The surface that this antibody Fv covered was a largely helical face of a DUF465 domain-containing protein from Nitrososphaerota, together with a short loop between its helices. All structures and binding effects described here came from modeling, and none was checked by experiment.

Target: MSEMIIEKLLEKRDLYLNTLKHIEFQLVTEPTDEEIIEIKKTQALTIEELKKIEQEISFLTSKKSS

Starting design: VH: QVQLVQSGAEVKKPGSSVKVSCKASGGTFSSSGISWVRQAPGQGLEWMGWIVPKNGLTNYAQKFQGRVIITADESSNTAYMELNSLKSEDTAVYYCAKAEKLYSKDSPSRSDFIFAIWGQGTMVTVSS VL: DIVLTQTPLSLPVSLGDQASISCRSSQSLEDLPLPLQLHWYLQKPGQSPKLLIYKVSNRFSGVPDRFSGSGSGTDFTLKISRVEAEDLGVYFCSQSLGMSLITFGAGTKLELK

In silico complex, binder last:
Amino acid sequence: MSEMIIEKLLEKRDLYLNTLKHIEFQLVTEPTDEEIIEIKKTQALTIEELKKIEQEISFLTSKKSS
Amino acid sequence: QVQLVQSGAEVKKPGSSVKVSCKASGGTFSSSGISWVRQAPGQGLEWMGWIVPKNGLTNYAQKFQGRVIITADESSNTAYMELNSLKSEDTAVYYCAKAEKLYSKDSPSRSDFIFAIWGQGTMVTVSS
Amino acid sequence: DIVLTQTPLSLPVSLGDQASISCRSSQSLEDLPLPLQLHWYLQKPGQSPKLLIYKVSNRFSGVPDRFSGSGSGTDFTLKISRVEAEDLGVYFCSQSLGMSLITFGAGTKLELK
Repeated sequence: MSEMIIEKLLEKRDLYLNTLKHIEFQLVTEPTDEEIIEIKKTQALTIEELKKIEQEISFLTSKKSS
Repeated sequence: QVQLVQSGAEVKKPGSSVKVSCKASGGTFSSSGISWVRQAPGQGLEWMGWIVPKNGLTNYAQKFQGRVIITADESSNTAYMELNSLKSEDTAVYYCAKAEKLYSKDSPSRSDFIFAIWGQGTMVTVSS
Repeated sequence: DIVLTQTPLSLPVSLGDQASISCRSSQSLEDLPLPLQLHWYLQKPGQSPKLLIYKVSNRFSGVPDRFSGSGSGTDFTLKISRVEAEDLGVYFCSQSLGMSLITFGAGTKLELK
């Protein structure tokens, strides 16, 4: 059960990491000022979600080692 | 009006390298992204990587990391894809494609990798 | 990795038929910071791919209104209301959620019976 949960979390992490790569592309392809505001909001949300995913993975894997 | 014109077909030996060019005609690359996509005979499409010609930023598909080098010369309006250590499995048509920002009333996002403009393709044959 | 599975792989039709092509993703494309980055291309014999539909349902400039796209979550559909001869070829779905994860479906060949 927890191994299946960890696998799904890792898949979600990979999607969010690739979203950050997409955002990097958006930032260097001459966005308008209005687009920059929205892109940076999406970036901040993505980073916040990645932090939560990584914390949850770390918690679940440390549970096994103890 | 922008057209992508690629270099001609190539026949290569295993272990060698190929460098395919992609020149914008009737316009410029500007700051848009250029991707390289290949298609083996009778097969589907496989994305290889992209470059933003204005600043040289690149990203490669994991399968090609270490074997592909994508570059651009903004002054000549040309992008290049070099694939090293060729194998027979690399026999394919290689396309360049330009990413476009497309918007509509129904789209929640303003920018993505939408390939509206494609080069004509370059056949690369790898045989002994 | 996001795998796009197209069905059918071959779709024989008569001219004037309605055609429907399915693309299923291995993961939801909806509950993401940049959702619904799913596109459709047509490759006619001997030609480069051409963009038909972007972001699920938006027709690209010059694409006839007999083409429509729909879907959500993991399930996406391209429909052609009345197939014409120029519509024959291979249809690919594509997702572009990130620069390192751009992928294509294996294709659906639309061909005459």

Residues are numbered sequentially along each chain, not by an antibody numbering scheme. At the outset, the light chain mainly covered the target from Leu15 to His22, while the heavy chain surrounded target Phe25 and reached Glu30 and Glu35. Each mutant was built on the running best and compared with it.

The first mutant, heavy-chain L57R, replaced a CDR-H2 leucine that lay against target Glu24. The edit was predicted to be neutral, so the starting design stayed. Arg57 formed a salt bridge with Glu24, but an exposed ion pair may barely repay the cost of displacing water from both charges.

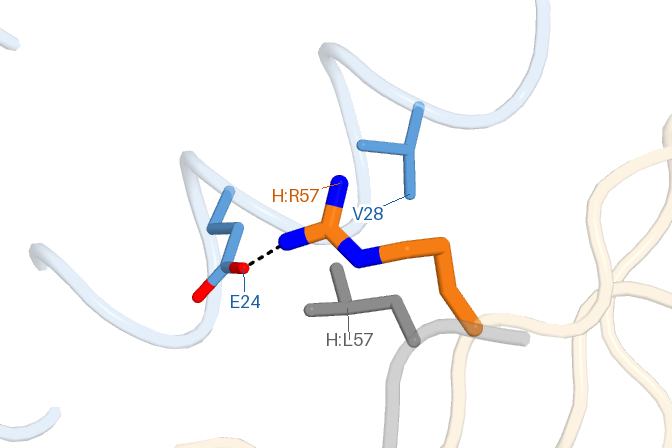
Heavy-chain L57R near target Glu24 and Val28, with the old side chain in gray, the new one in orange and target residues in blue. Each close-up shows one of several predicted models, with close polar atoms joined by dashes; the text goes by what most predictions agree on, which may be fewer bonds.

Heavy-chain N55W was next combined with light-chain L34S/L101S. Asn55 had only grazed target Val28, while Leu34 touched target Thr19, His22 and Thr42, and Leu101 touched target Asn18. Predicted affinity was lower, and the set was dropped. Trp55 lay against Val28 and hydrogen-bonded to its backbone, but neither serine held a steady contact, and the salt bridge from heavy-chain Lys54 to target Glu30 disappeared. Losing the leucines' nonpolar surface was a plausible cause, though no edit could be blamed individually.

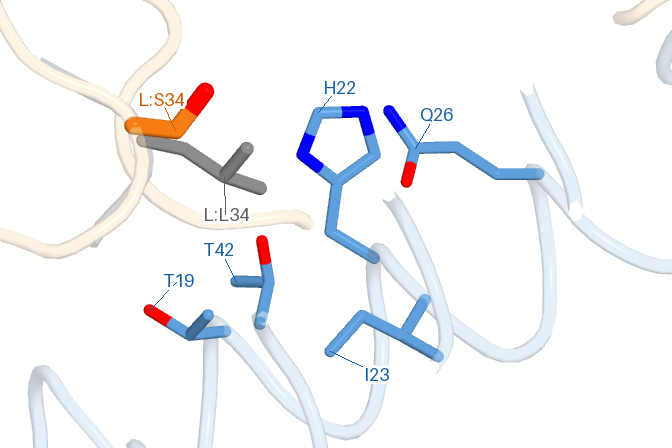
Light-chain L34S with target Thr19, His22 and Thr42.

Heavy-chain R110Y changed a CDR-H3 arginine that only brushed target Glu35 and Ile39. No real change in affinity was expected, and the arginine was kept. The tyrosine rested against target Gln26 and Glu35, perhaps adding about as much through contact as was lost by removing a positive charge near a glutamate.

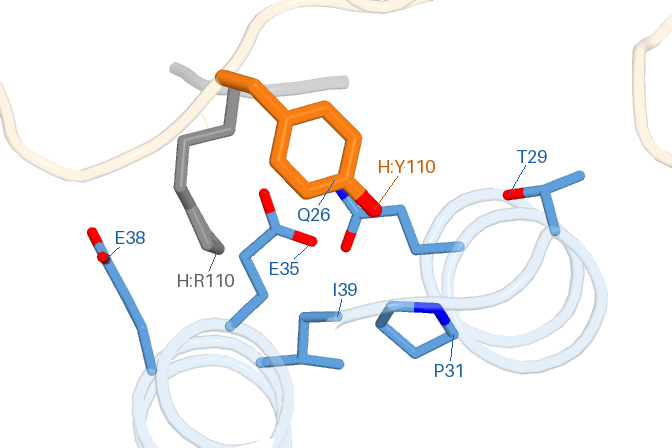
Heavy-chain R110Y with target Gln26, Glu35 and Ile39.

Light-chain L34I altered the CDR-L1 leucine that met target Thr19, His22 and Thr42. This edit was predicted to be neutral and was not adopted. Isoleucine retained Thr19 and His22 while losing Thr42, suggesting that either branched hydrophobic shape could serve.

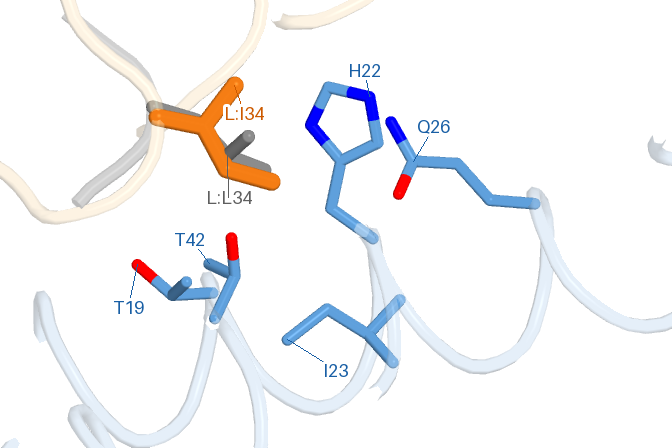
Light-chain L34I with target Thr19, His22 and Thr42.

Next door, light-chain P33G removed a proline ring that touched target Tyr16, Thr19 and Thr46. The mutant was expected to be a weaker binder and was set aside. Glycine made no lasting contact, light-chain Leu34 lost target Thr19, and heavy-chain Lys101 lost its salt bridge to target Glu35. The missing nonpolar surface probably mattered, possibly along with a looser loop.

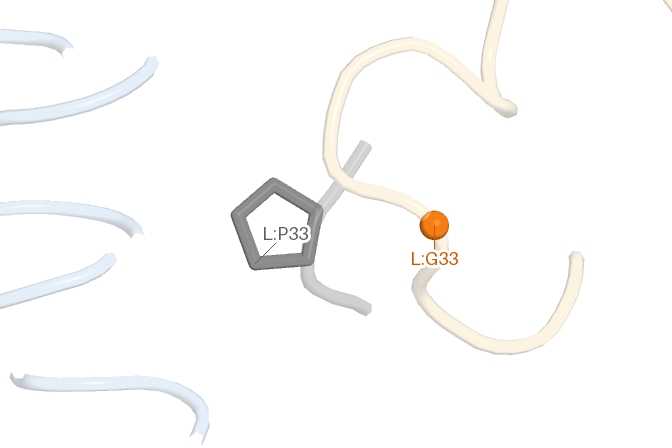
Light-chain P33G, with the old binder overlaid on the new pose and no target residue near enough to draw.

Heavy-chain F113W enlarged a CDR-H3 aromatic residue that sat against target His22 and Phe25. It was predicted to be beneficial and became the running best. Trp113 touched Phe25 and Thr29 of the target. In CDR-H2, Asn55 now met target Val28, Asn59 met target Lys21, and the Thr58 backbone hydrogen-bonded to that lysine. The broader ring seemed to seat the heavy chain better, despite lost hydrogen bonds to target Glu30 and Glu35.

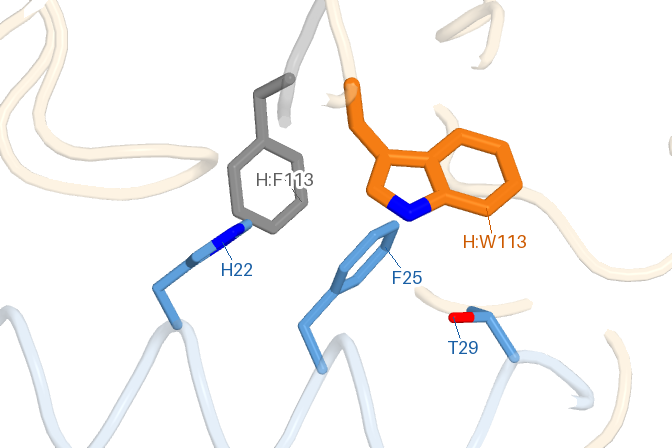
Heavy-chain F113W with target His22, Phe25 and Thr29.

Heavy-chain G33A was then joined by light-chain L34I/S100G. Gly33 had scarcely reached target Phe25, Leu34 touched target Thr19 and His22, and Ser100 lay against target Asn18. The combination was expected to enhance affinity, and all three edits were carried forward. The new alanine methyl met Phe25, Ile34 kept the leucine's partners, and Gly100 only skimmed the target. Filling a small gap beside Phe25 was an attractive explanation, since L34I alone had been predicted to be neutral, but neither of the other edits was tested separately.

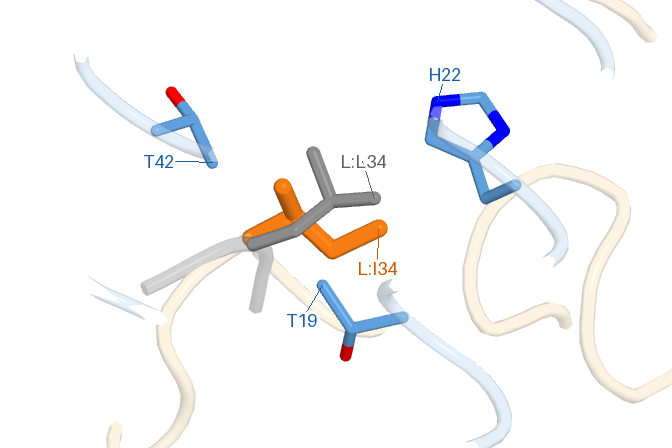
Light-chain L34I with target Thr19, His22 and Thr42.

Light-chain P33L replaced the proline, which at this stage contacted target Tyr16 and Thr19. Predicted affinity was about the same, leaving the running best in place. Leucine kept Tyr16 and exchanged Thr19 for target Leu45 and Thr46, so another sizable nonpolar group could apparently stand in for the ring.

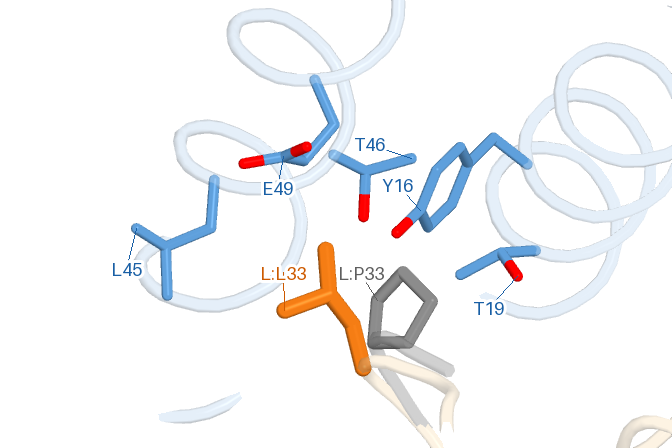
Light-chain P33L with target Tyr16, Thr19, Leu45 and Thr46.

Another mutant combined heavy-chain S111D with light-chain P33K/G98D. Ser111 had been just within reach of target Glu35, Pro33 touched target Tyr16 and Thr19, and Gly98 grazed target His22. It was expected to be a much weaker binder and was discarded. Asp98 gained a hydrogen bond to His22, but Asp111 placed a negative charge close to Glu35, and Lys33 found no steady partner. Charge repulsion and lost nonpolar contact could both have contributed.

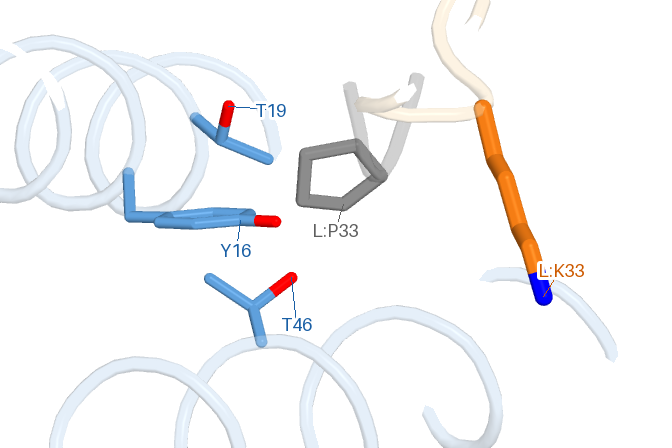
Light-chain P33K with target Tyr16, Thr19 and Thr46.

Heavy-chain L57Y put an aromatic ring in place of the leucine, then touching target Glu24 and Phe25. The edit was predicted to be deleterious, so leucine remained. Tyr57 met target Glu24 and Val28, while heavy-chain Trp50 and Thr58 lost target Lys21 and heavy-chain Val52 lost Val28. The rigid ring may have displaced CDR-H2 where a flexible arginine had been able to adapt.

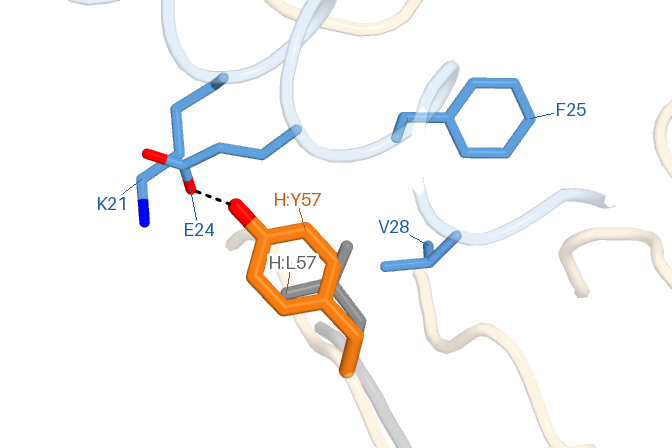
Heavy-chain L57Y with target Lys21, Glu24, Phe25 and Val28.

Heavy-chain K101H was tried alongside light-chain P33M/L97M. Lys101 had formed a salt bridge with target Glu35, Pro33 touched target Tyr16 and Thr19, and Leu97 touched target Leu15 and Asn18. Predicted affinity was far lower, and the edits were rejected. The complex could not be modeled reliably, so the new contacts were unknown. Histidine, shorter than lysine and mostly uncharged, would be a poor substitute opposite Glu35, but that explanation remained conjecture.

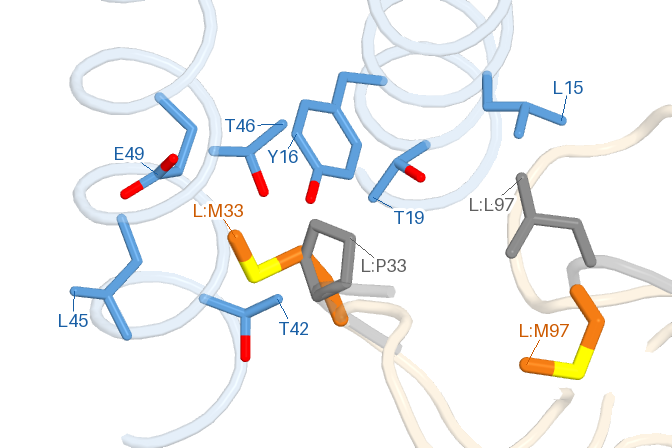
Light-chain P33M/L97M with target Leu15, Tyr16, Thr19 and Thr46, in an uncertain pose.

Light-chain M99W changed a CDR-L3 methionine whose backbone hydrogen-bonded to target His22 and which also lay against target Phe25. The edit was expected to reduce affinity sharply and was not retained. Trp99 touched both residues, but the hydrogen bond vanished and heavy-chain Trp50 lost Phe25. The bulky ring probably crowded a site shared by the two chains.

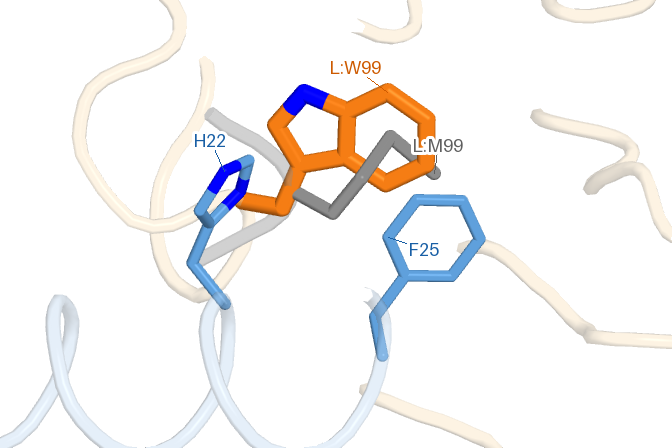
Light-chain M99W with target His22 and Phe25.

Light-chain S96Q lengthened a CDR-L3 residue that had no persistent contact with the target. Predicted affinity was higher, making this mutant the running best. Gln96 did not engage the target either, so the contacts offered no explanation. An indirect effect on the loop's shape was possible.

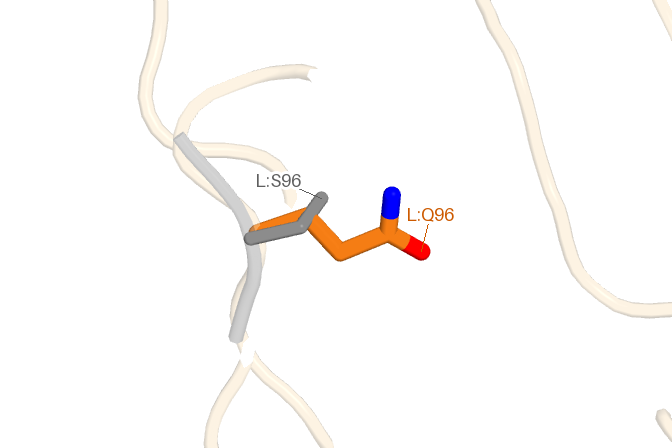
Light-chain S96Q, with no target residue near enough to draw.

Light-chain M99P returned to the methionine beside target Phe25, with its backbone hydrogen bond to target His22. The edit was predicted to be strongly deleterious, and methionine stayed. Proline still touched Phe25, but the hydrogen bond was gone, as were contacts from heavy-chain Trp50 and Thr58 to target Lys21. Proline restricts the backbone and lacks an amide hydrogen. Since tryptophan had lost the same bond, the backbone's placement here appeared important.

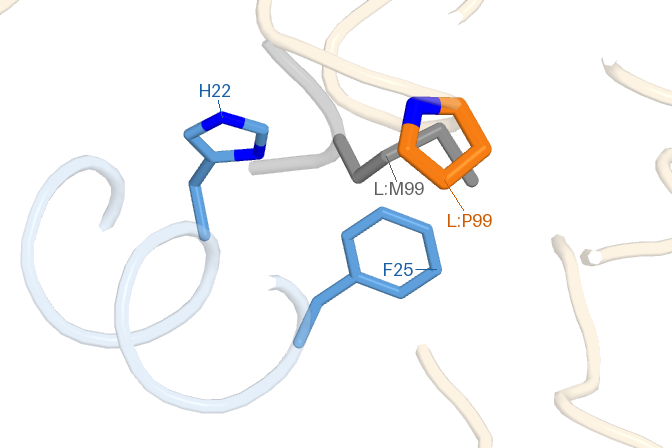
Light-chain M99P with target His22 and Phe25.

Light-chain I34P replaced the isoleucine resting on target Thr19 and His22. This mutant was expected to be a far weaker binder and was dropped. Pro34 kept both partners, but light-chain Pro33 swapped its packing against Thr19 for a backbone hydrogen bond, and light-chain Leu101 lost target Asn18. Consecutive prolines may have distorted CDR-L1, although these modest changes did not fully explain so large a predicted drop.

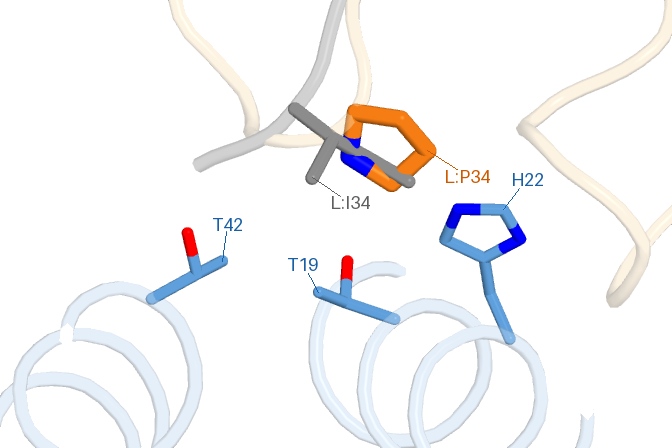
Light-chain I34P with target Thr19, His22 and Thr42.

With light-chain P33I, a branched side chain replaced the proline that now touched target Tyr16, Thr19 and Thr46. The edit was predicted to be neutral, so proline was retained. Ile33 gave up Thr19 and reached target Tyr16, Leu45, Thr46 and Glu49. As with leucine, the new contacts seemed only to compensate for what was lost.

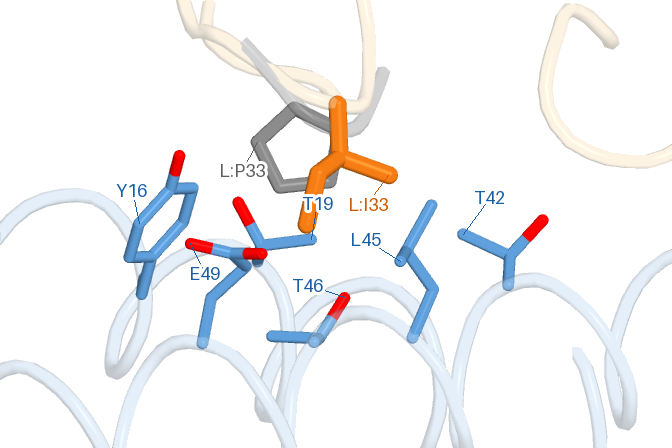
Light-chain P33I with target Tyr16, Thr19, Leu45, Thr46 and Glu49.

Light-chain P33A left a methyl group in place of that same ring against target Tyr16, Thr19 and Thr46. It was expected to reduce affinity greatly and was not kept. Alanine touched only target Thr42. Together with the glycine, leucine and isoleucine mutants, this suggested that the position needed enough nonpolar bulk to reach Tyr16, more than it needed proline's rigidity.

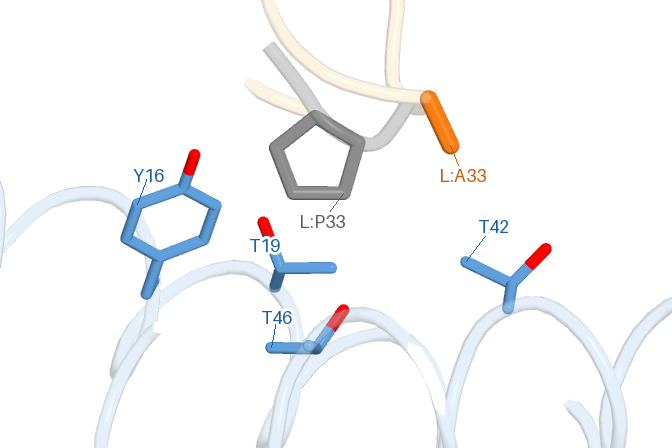
Light-chain P33A with target Tyr16, Thr19, Thr42 and Thr46.

Heavy-chain N55D/S109T was combined with light-chain L101T. The old residues had touched target Val28, Glu34 and Asn18, respectively. Predicted affinity was much lower, so the running best stood. Asp55 and Thr101 kept their partners, but Thr109 lost Glu34, and heavy-chain Ser31 and Val52 lost packing against the target's Thr29–Glu30 loop. An added negative charge near this acidic region may have been unfavorable, though the edits' effects could not be separated.

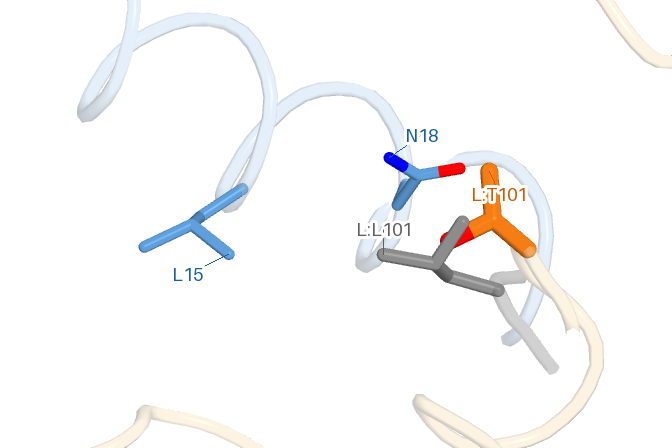
Light-chain L101T with target Leu15 and Asn18.

The best design overall carried heavy-chain G33A/F113W and light-chain L34I/S96Q/S100G. Its interface was modeled with confidence, and it was expected to be a much stronger binder than the starting design.

Final design: VH: QVQLVQSGAEVKKPGSSVKVSCKASGGTFSSSAISWVRQAPGQGLEWMGWIVPKNGLTNYAQKFQGRVIITADESSNTAYMELNSLKSEDTAVYYCAKAEKLYSKDSPSRSDWIFAIWGQGTMVTVSS VL: DIVLTQTPLSLPVSLGDQASISCRSSQSLEDLPIPLQLHWYLQKPGQSPKLLIYKVSNRFSGVPDRFSGSGSGTDFTLKISRVEAEDLGVYFCSQQLGMGLITFGAGTKLELK

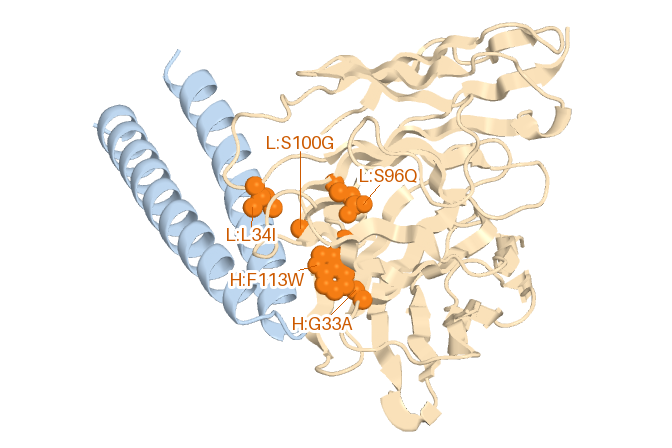
The whole final complex, with the target in pale blue, the binder in pale orange and side chains that differ from the start as orange spheres.

Taken together, the predictions favored a close nonpolar enclosure around target Phe25, built from heavy-chain Ala33, Trp50, Val52 and Trp113 and light-chain Met99. Added bulk helped at heavy-chain 113, but tryptophan at light-chain 99 and tyrosine at heavy-chain 57 were disfavored. Along target Tyr16, Thr19 and His22, the models preferred proline, leucine or isoleucine at light-chain 33 and leucine or isoleucine at light-chain 34. Glutamine was favored at light-chain 96 for no visible reason.

The target's acidic patch was matched in the best model by heavy-chain Lys54 at Glu30, Lys101 at Glu35 and Arg110 at Glu38, although an extra salt bridge to Glu24 brought no predicted gain. The predictions argued against glycine or alanine at light-chain 33, proline at light-chain 34 or 99, and losing the backbone hydrogen bond to target His22. Less firmly, because the evidence came from combined edits, they also discouraged placing new negative charges near the target's glutamates.